Sequence variants of an antibody Fv designed against TsaE

A lone tyrosine, lying on a helix beside acidic residues, was the most distinctive residue of the site on the target, the bacterial tRNA threonylcarbamoyladenosine biosynthesis protein TsaE. All structures and binding outcomes described here were computed predictions, and none was measured.

Target sequence: MEIKIQSLEQIHEAAREFISAMGDNTVFALYGKMGAGKTTFVKALCEELGVSDVITSPTFAIVNEYRSDEGGELIYHFDFYRIKKLSEVYDMGYEDYFYSGALCFIEWPELVEELLPGDAVKVTIEELEDGTRKIVIND

Starting Fv sequence: VH: QVQLKESGPGLVAPSQSLSITCTVSGLSISDYGFNWVRQPPGKGLEWLGMIYYLGNIRYNSTLKSRLSISKDNSKSQIFLKMNSLQTIDDARYYCVRQDTSQRILDYWGQGTLVTVSA VL: QAVVTQESALTTSPGETVTLTCRSSTGAVTKRHAANWVQEKPDHLFTGLIGATNIRIPGVPARFSGSLIGDKAALTITGAQTEDEAIYFCALVSARRTVFGGGTKLTVL

Computed backbone of the complex, before any changes:
């Protein structure tokens, strides 16, 4: 499945389309180059899921915790860009997030590829030559 | 040896609430997920919901407004509450352990029969 | 909503190999569906057999195996025994929900 974003005005429509396509999955691995718009898209996803306040984990800088206002849905947003050793991921207790049943949006999943759940959904975010963002959900 | 045992009220009046307790022996529940499943008389199985080992909960969407799942790790107990019972809710109710990383439903309780009668 | 479909009834004989199938209305059953198989015997006793498509639960006899065959999950009983006469449910297990099939009544004559 493919979603295109031609401008920032379309990002919330794209987020709603992505949410309707998530199905029964909870762990989403977001692949893409620096500056492709991964973090901006995750923010739009969280806003469309009803997050208005942010609950951050005080223990680790690489994960943010959010809770939806309406349903109390738990959401984790990871950014592994700055990890230096896989042991940092073990030390944070990554299994308690990935296998929690909460929504997980994982940036830079290639740095933790061997630790991803087998059912993690691969998502690619690519900037095209005209500046359009292309999101591909690889189920 | 791991054993799951459901205990419930047996008989419930229409429009009242159901509370069932699953008591787990032989293992700590803090490392596992637990599902609630029911079987109406002469019918198949219906999934009601589950609680993940750290407390996150998923519900059957058609029943979500009437259901509440919780647990107490210190008592090794998982709880089901269902509101506004009607005769369609007649069933044997089961708790089922789940290895959440591999999604294996390995241990089933014996079930507790619930009858909704006027 | 997915509808999970199984054969309503199958008959086999002791020593024969029998295969039960499980299909989804939404498409092919894959490893992502983490198919589980559970056995119901009198009086309403449920025993898990297979999870995650092909993982035999500890204590389950080796004659029970799980697989994917074409677009379906499958439970194979190699060398059926008279005590295998039961109702067999499949369940497709995701992170958000579990969906049970209607069950297959296996008769062993």
């Amino acid at each position: 499945m493919e979603i295109k974003i031609q401008s920032l005005e379309q990002i919330h429509e794209a987020a709603r389309e992505f949410i309707s396509a998530m199905g029964d999955n909870t762990v989403f691995a977001l692949y893409g180059k620096m500056g492709a718009g991964k973090t901006t898209f995750v923010k739009a996803l969280c806003e469309e899921l009803g997050v208005s306040d942010v609950i951050t984990s005080p223990t680790f800088a690489i994960v943010n915790e959010y809770r939806s206002d309406e349903g109390g849905e738990l959401i984790y947003h990871f950014d592994f860009y700055r990890i230096k050793k896989l042991s940092e991921v073990y030390d944070m207790g990554y299994e308690d997030y990935f296998y929690s049943g909460a929504l997980c949006f994982i940036e830079w999943p290639e740095l933790v590829e061997e630790l991803l759940p087998g059912d993690a959904v691969k998502v690619t975010i690519e900037e095209l030559e005209d500046g359009t963002r292309k999101i591909v959900i690889n189920d | 040896q791991v054993q799951l045992k459901e205990s419930g009220p047996g008989l419930v009046a229409p429009s009242q609430s159901l509370s069932i307790t699953c008591t787990v022996s032989g293992l700590s529940i803090s490392d596992y997920g637990f599902n609630w499943v029911r079987q109406p008389p002469g019918k198949g199985l219906e999934w009601l919901g589950m609680i993940y080992y750290l407390g996150n909960i998923r519900y059957n969407s058609t029943l979500k407004s009437r259901l509440s799942i919780s647990k107490d790790n210190s008592k090794s107990q998982i709880f089901l509450k269902m509101n506004s019972l009607q005769t369609i809710d007649d069933a044997r109710y089961y708790c089922v352990r789940q290895d959440t990383s591999q999604r294996i439903l390995d241990y089933w309780g014996q079930g507790t029969l619930v009858t909704v009668s006027a | 909503q997915a509808v999970v479909t199984q054969e309503s009834a199958l008959t086999t004989s002791p020593g024969e190999t029998v295969t039960l199938t499980c299909r989804s209305s939404t498409g092919a059953v894959t490893k992502r569906h983490a198919a589980n198989w559970v056995q119901e015997k009198p009086d309403h006793l449920f025993t898990g057999l297979i999870g995650a498509t092909n993982i035999r639960i500890p204590g389950v006899p080796a004659r029970f195996s799980g697989s994917l065959i074409g677009d379906k999950a499958a439970l194979t009983i190699t060398g059926a025994q008279t005590e295998d006469e039961a109702i067999y449910f499949c369940a497709l297990v995701s992170a958000r929900r579990t969906v049970f099939g209607g069950g297959t009544k296996l008769t062993v004559l």

Binder residues are marked HC (heavy chain) or LC (light chain), unmarked residues belong to the target, and numbering is sequential along each chain. In the starting model, CDR-H2 and CDR-H3 surrounded target Tyr99, while CDR-L3 lay along the target loop from Gly23 to Thr26. Each variant was made from, and compared with, the best design up to that point, termed the parent sequence.

What HC p.Arg58Asn did to predicted binding was weaken it. In CDR-H2, the arginine had formed a salt bridge with target Glu73 and a hydrogen bond to the backbone of Gly101. The shorter asparagine only grazed Gly101, suggesting that reach mattered here. LC Arg96 also exchanged its hydrogen bonds to the Gly23 and Asn25 backbones for a main-chain bond with Asp24. The edit was dropped.

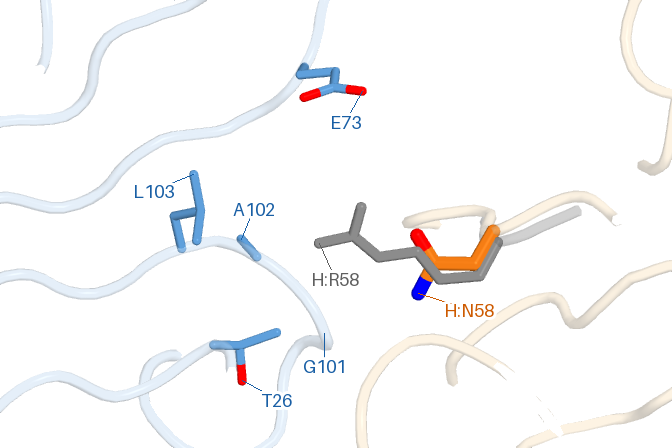
HC p.Arg58Asn near target Glu73 and Gly101, with the old side chain in gray, the new one in orange and target residues in blue. Dashes in these pictures mark polar contacts in a single prediction; some don't hold up in repeat predictions, and the text doesn't count them.

LC p.Arg32Lys + LC p.Arg96Gln sharply lowered predicted affinity. In CDR-L1, the lysine kept the salt bridge with target Asp139 but lost the hydrogen bond to the Asp119 backbone. In CDR-L3, the glutamine rested against Asp24 and Thr26 without arginine's bonds to the Gly23 and Asn25 backbones, although LC Ser94 gained a hydrogen bond to Asp24. Poorer anchoring to the target backbone may have contributed, but the effects of the edits could not be separated. Neither was kept.

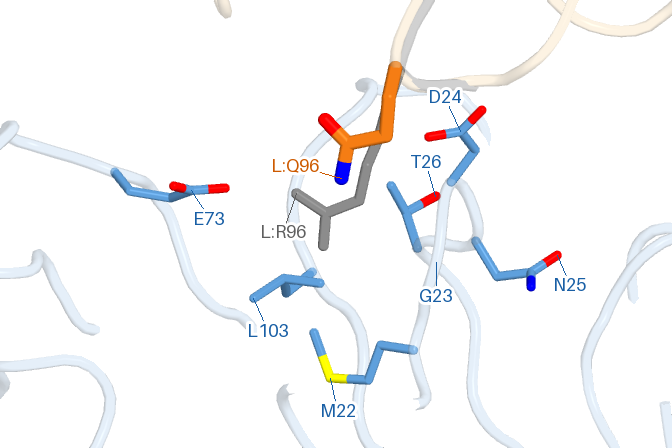
LC p.Arg96Gln beside target Gly23, Asp24, Asn25 and Thr26.

The HC p.Tyr53Pro variant's modelled affinity probably stayed level with that of the parent sequence. This CDR-H2 tyrosine had hydrogen-bonded to target Asp96 and the Glu95 backbone while leaning on Tyr99, whereas proline made no persistent contact. The contacts did not explain why that loss was tolerated. The parent sequence was retained.

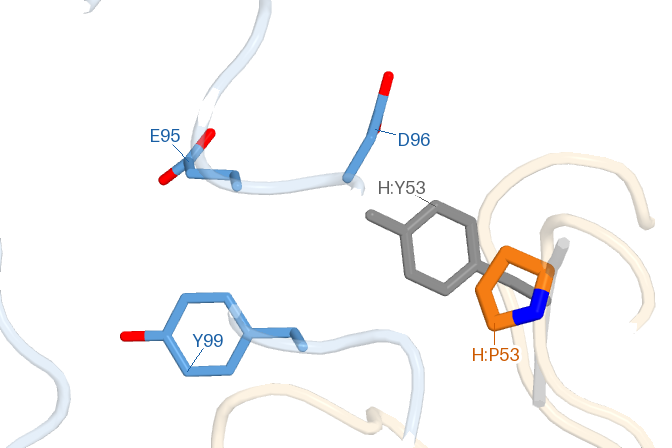
HC p.Tyr53Pro facing target Glu95, Asp96 and Tyr99.

What HC p.Arg58Lys did to computed binding was strengthen it. Lysine gave up the salt bridge with target Glu73, but it kept the hydrogen bond to the Gly101 backbone and now packed against that residue. LC Arg96 lost its bond to Gly23. Taken with the asparagine result, this suggested that a long donor reaching Gly101 mattered more at this position than pairing with Glu73. The variant became the parent sequence.

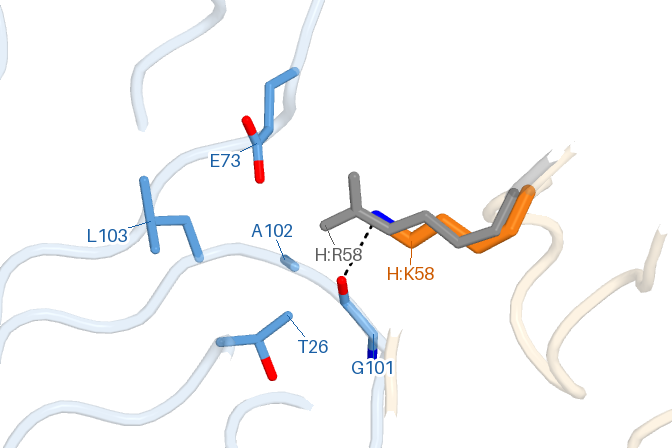
HC p.Arg58Lys near target Glu73, Gly101 and Ala102.

HC p.Tyr53Phe lowered expected affinity. In the new parent sequence, the tyrosine lay against target Asp96 and hydrogen-bonded to it. Phenylalanine, which lacks the hydroxyl, contacted Tyr99 instead. The hydroxyl thus appeared useful in this background, although the earlier tolerance of proline argued against a strict requirement. The edit was discarded.

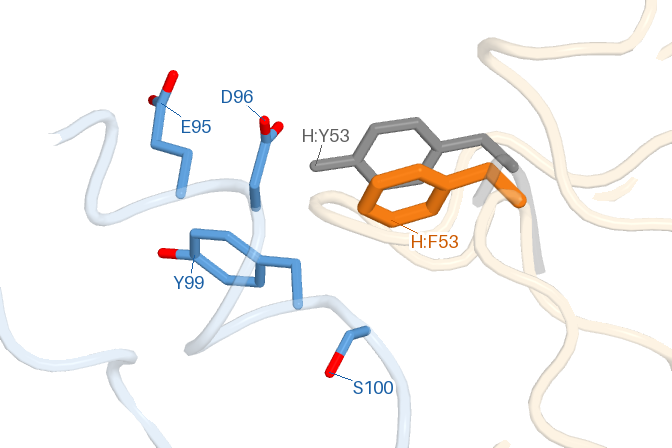
HC p.Tyr53Phe with target Glu95, Asp96, Tyr99 and Ser100.

The predicted affinity of LC p.Arg32Lys + LC p.Ala95Gly probably sank far below that of the parent sequence. LC Lys32 still touched target Asp119 but lacked arginine's salt bridge with Asp139 and its hydrogen bonds to Asn25 and the Asp119 backbone. In CDR-L3, LC Ala95 and LC Arg96 had both rested on Thr26; the glycine and its neighbor now made main-chain bonds with Asp24 instead. Removing the methyl group may have loosened the loop, although neither edit was tested alone. Both were set aside.

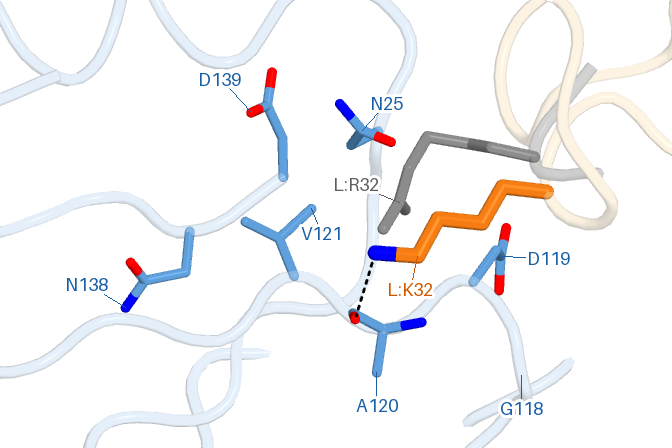
LC p.Arg32Lys among target Asn25, Asp119 and Asp139.

What HC p.Tyr53Leu + LC p.Ser94Gly did to modelled binding was weaken it greatly. The tyrosine had bonded to target Asp96, and the CDR-L3 serine had sat against Asp24. Leucine offers no side-chain hydrogen bond and glycine adds flexibility, but the variant could not be placed reliably on the target, so these remained only possible causes. The parent sequence stood.

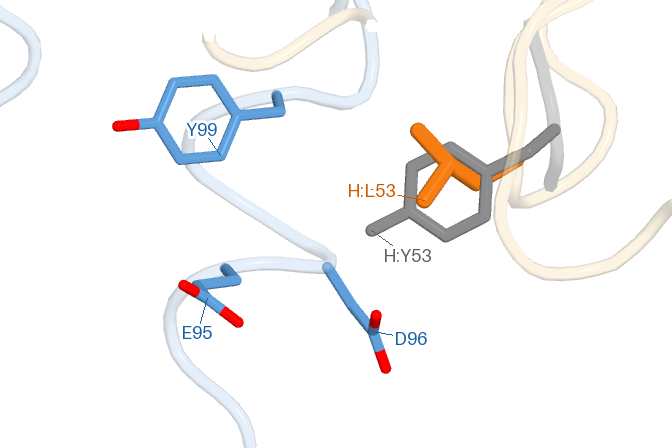
HC p.Tyr53Leu beside target Glu95, Asp96 and Tyr99.

LC p.Ala95Ser lowered computed affinity by a wide margin. The alanine had packed against target Thr26, and no dependable binding geometry emerged with serine. A hydroxyl may have been poorly accommodated where a small nonpolar group had fitted, a reading consistent with the glycine-containing variant. Alanine was retained.

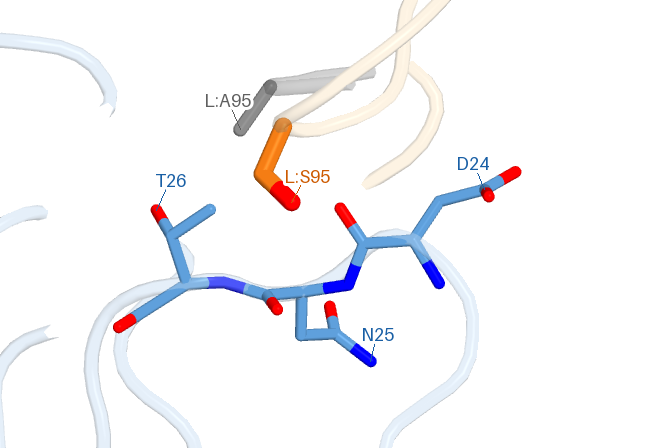
LC p.Ala95Ser, laid onto the earlier design's pose, with target Asp24, Asn25 and Thr26.

The HC p.Tyr53Met variant's expected affinity probably fell far below that of the parent sequence. Like phenylalanine, methionine settled against target Tyr99 and left Asp96, while LC Arg96 regained its bond to the Gly23 backbone. Nonpolar contact with Tyr99 again seemed a poor replacement for the interaction with Asp96. The edit was not adopted.

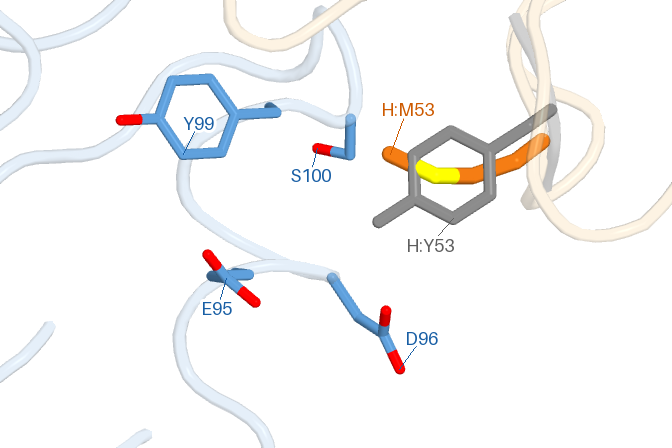
HC p.Tyr53Met facing target Asp96, Tyr99 and Ser100.

The predicted effect of HC p.Asn56Lys + LC p.Ser94Arg was to weaken binding severely. The CDR-H2 asparagine had hydrogen-bonded to the backbones of target Ser100 and Gly101, and the serine had touched Asp24. The variant's orientation was too uncertain for new contacts to be assigned. Either long, charged side chain might have crowded its surroundings, and extra positive charge was apparently not enough to suit this acidic site. Neither edit was carried forward.

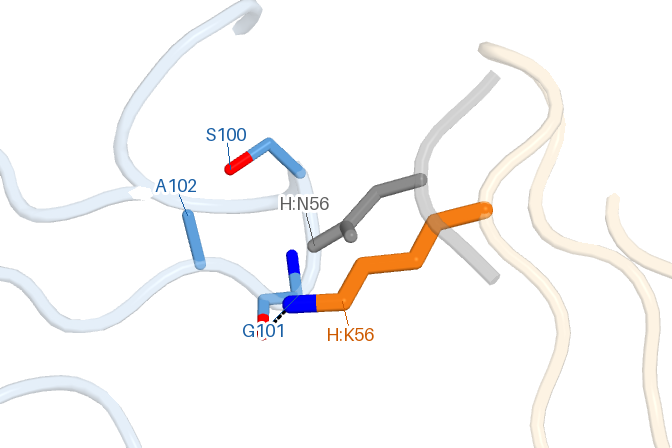
HC p.Asn56Lys next to target Ser100, Gly101 and Ala102.

HC p.Tyr53Thr + LC p.Arg96Asn steeply lowered modelled affinity. The tyrosine had engaged target Asp96, while the arginine had lain across Asp24 and Thr26, bonded to the Asn25 backbone and paired with Glu73. The shorter replacements may have failed to reach these partners, but there was no trustworthy model of the complex to show it. The parent sequence was unchanged.

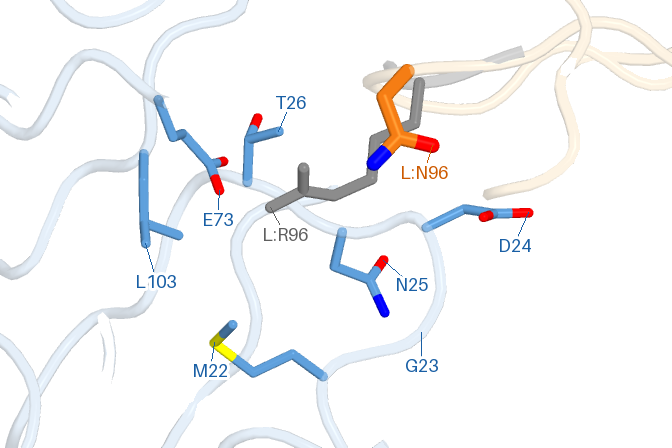
LC p.Arg96Asn, laid onto the earlier design's pose, with target Asp24, Asn25, Thr26 and Glu73.

The LC p.Arg96His variant's computed affinity probably dropped far below that of the parent sequence. Histidine lacked the salt bridge with target Glu73, touched Asp24 and Asn25, and hydrogen-bonded to Asp119. The Fv shifted, forming salt bridges from HC Lys64 to Asp24 and from HC Arg103 to Glu95, while HC Tyr53 and HC Leu54 lost hold of Asp96. Arginine's length and charge therefore seemed to help position the whole binder, and it was retained.

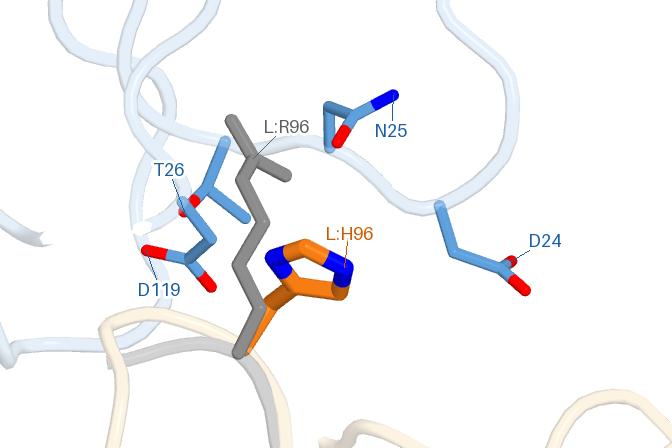
LC p.Arg96His, with the old binder laid onto the new pose, near target Asp24, Asn25, Thr26 and Asp119.

What HC p.Arg103Lys + LC p.Arg32Lys did to predicted binding was strengthen it. In CDR-H3, lysine preserved the salt bridge with target Asp119. LC Lys32 merely touched Asp119, giving up the bonds to Asn25, Asp139 and the Asp119 backbone, so the contacts did not account for the gain. Neither edit could be credited alone, but LC Lys32, present in earlier unfavorable pairs, was evidently acceptable in this combination. Both edits entered the parent sequence.

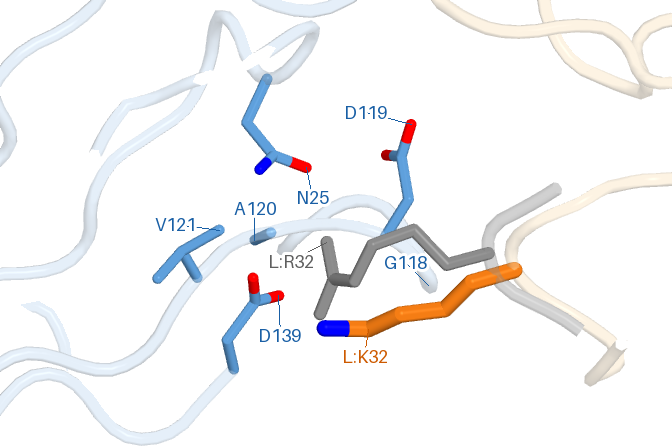
LC p.Arg32Lys beside target Asn25, Gly118, Asp119 and Asp139.

HC p.Tyr53Arg greatly lowered expected affinity. Tyrosine's hydrogen bond to target Asp96 was lost, and arginine only brushed Glu95, Asp96 and Tyr99, although LC Arg96 recovered its bond to the Gly23 backbone. The new arginine formed no salt bridge despite the nearby carboxylates, suggesting that fit counted for more than complementary charge here. The edit was rejected.

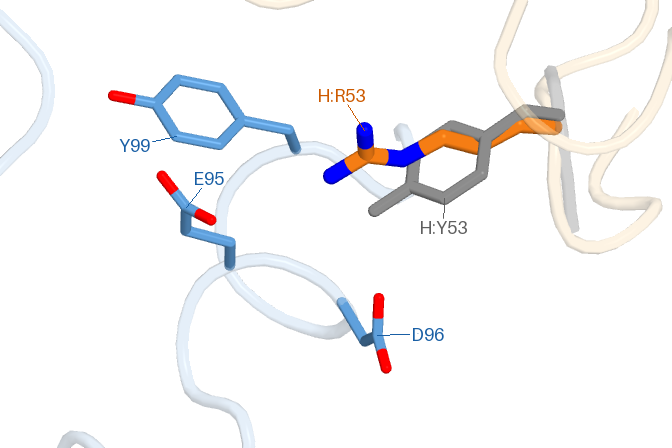
HC p.Tyr53Arg with target Glu95, Asp96 and Tyr99.

The modelled affinity of HC p.Asn56Ile + HC p.Ser101Thr probably rose above that of the parent sequence. Isoleucine replaced asparagine's hydrogen bonds to the target backbone with packing against Leu74, Ser100, Gly101 and Ala102. In CDR-H3, threonine lay against Tyr99 as serine had, and HC Tyr53 regained its bond to the Glu95 backbone. Burial of the nonpolar patch around Leu74 and Ala102 was a plausible explanation, although the edits were not separated. Both were kept.

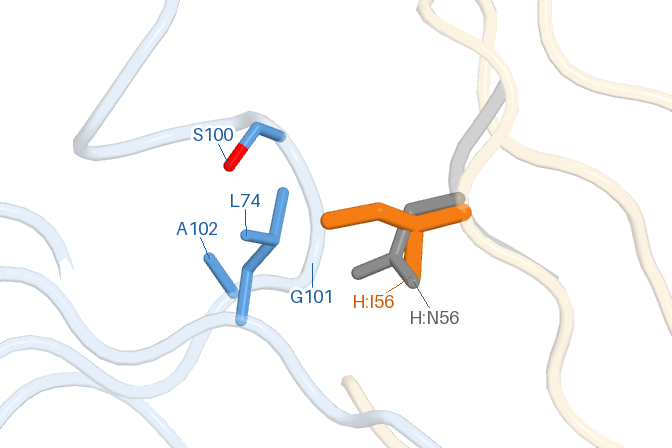
HC p.Asn56Ile near target Leu74, Ser100, Gly101 and Ala102.

The best design overall carried HC p.Asn56Ile + HC p.Arg58Lys + HC p.Ser101Thr + HC p.Arg103Lys + LC p.Arg32Lys. It was predicted to bind far better than the starting Fv, and its interface was modelled with confidence.

Final Fv sequence: VH: QVQLKESGPGLVAPSQSLSITCTVSGLSISDYGFNWVRQPPGKGLEWLGMIYYLGIIKYNSTLKSRLSISKDNSKSQIFLKMNSLQTIDDARYYCVRQDTTQKILDYWGQGTLVTVSA VL: QAVVTQESALTTSPGETVTLTCRSSTGAVTKKHAANWVQEKPDHLFTGLIGATNIRIPGVPARFSGSLIGDKAALTITGAQTEDEAIYFCALVSARRTVFGGGTKLTVL

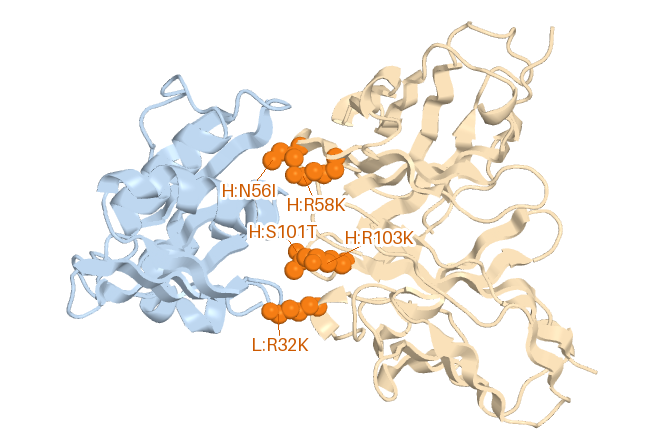
The whole final complex, with the target in pale blue, the binder in pale orange and side chains differing from the start as orange spheres.

On the heavy chain, the predictions favored HC Tyr53 bonding to target Glu95 and Asp96, flanked by packing from HC Tyr52 and HC Leu54, and a long donor, HC Lys58, reaching the Gly101 backbone. They also favored nonpolar HC Ile56 over Leu74 and Ala102 together with HC Thr101 on Tyr99, and HC Lys103 together with LC Lys32 at Asp119, each supported only as a pair. Along the target's Asp24 to Thr26 loop, they favored small LC Ser94 and LC Ala95, followed by LC Arg96 reaching Glu73; LC Arg97 paired with Asp24 but was never varied. They disfavored shortening HC Arg58 to asparagine, replacing LC Arg96 or LC Ala95, and adding long basic residues at HC position 56 and LC position 94 together. Apart from proline, which was neutral in the starting background, every variant that replaced HC Tyr53 was predicted to bind more weakly.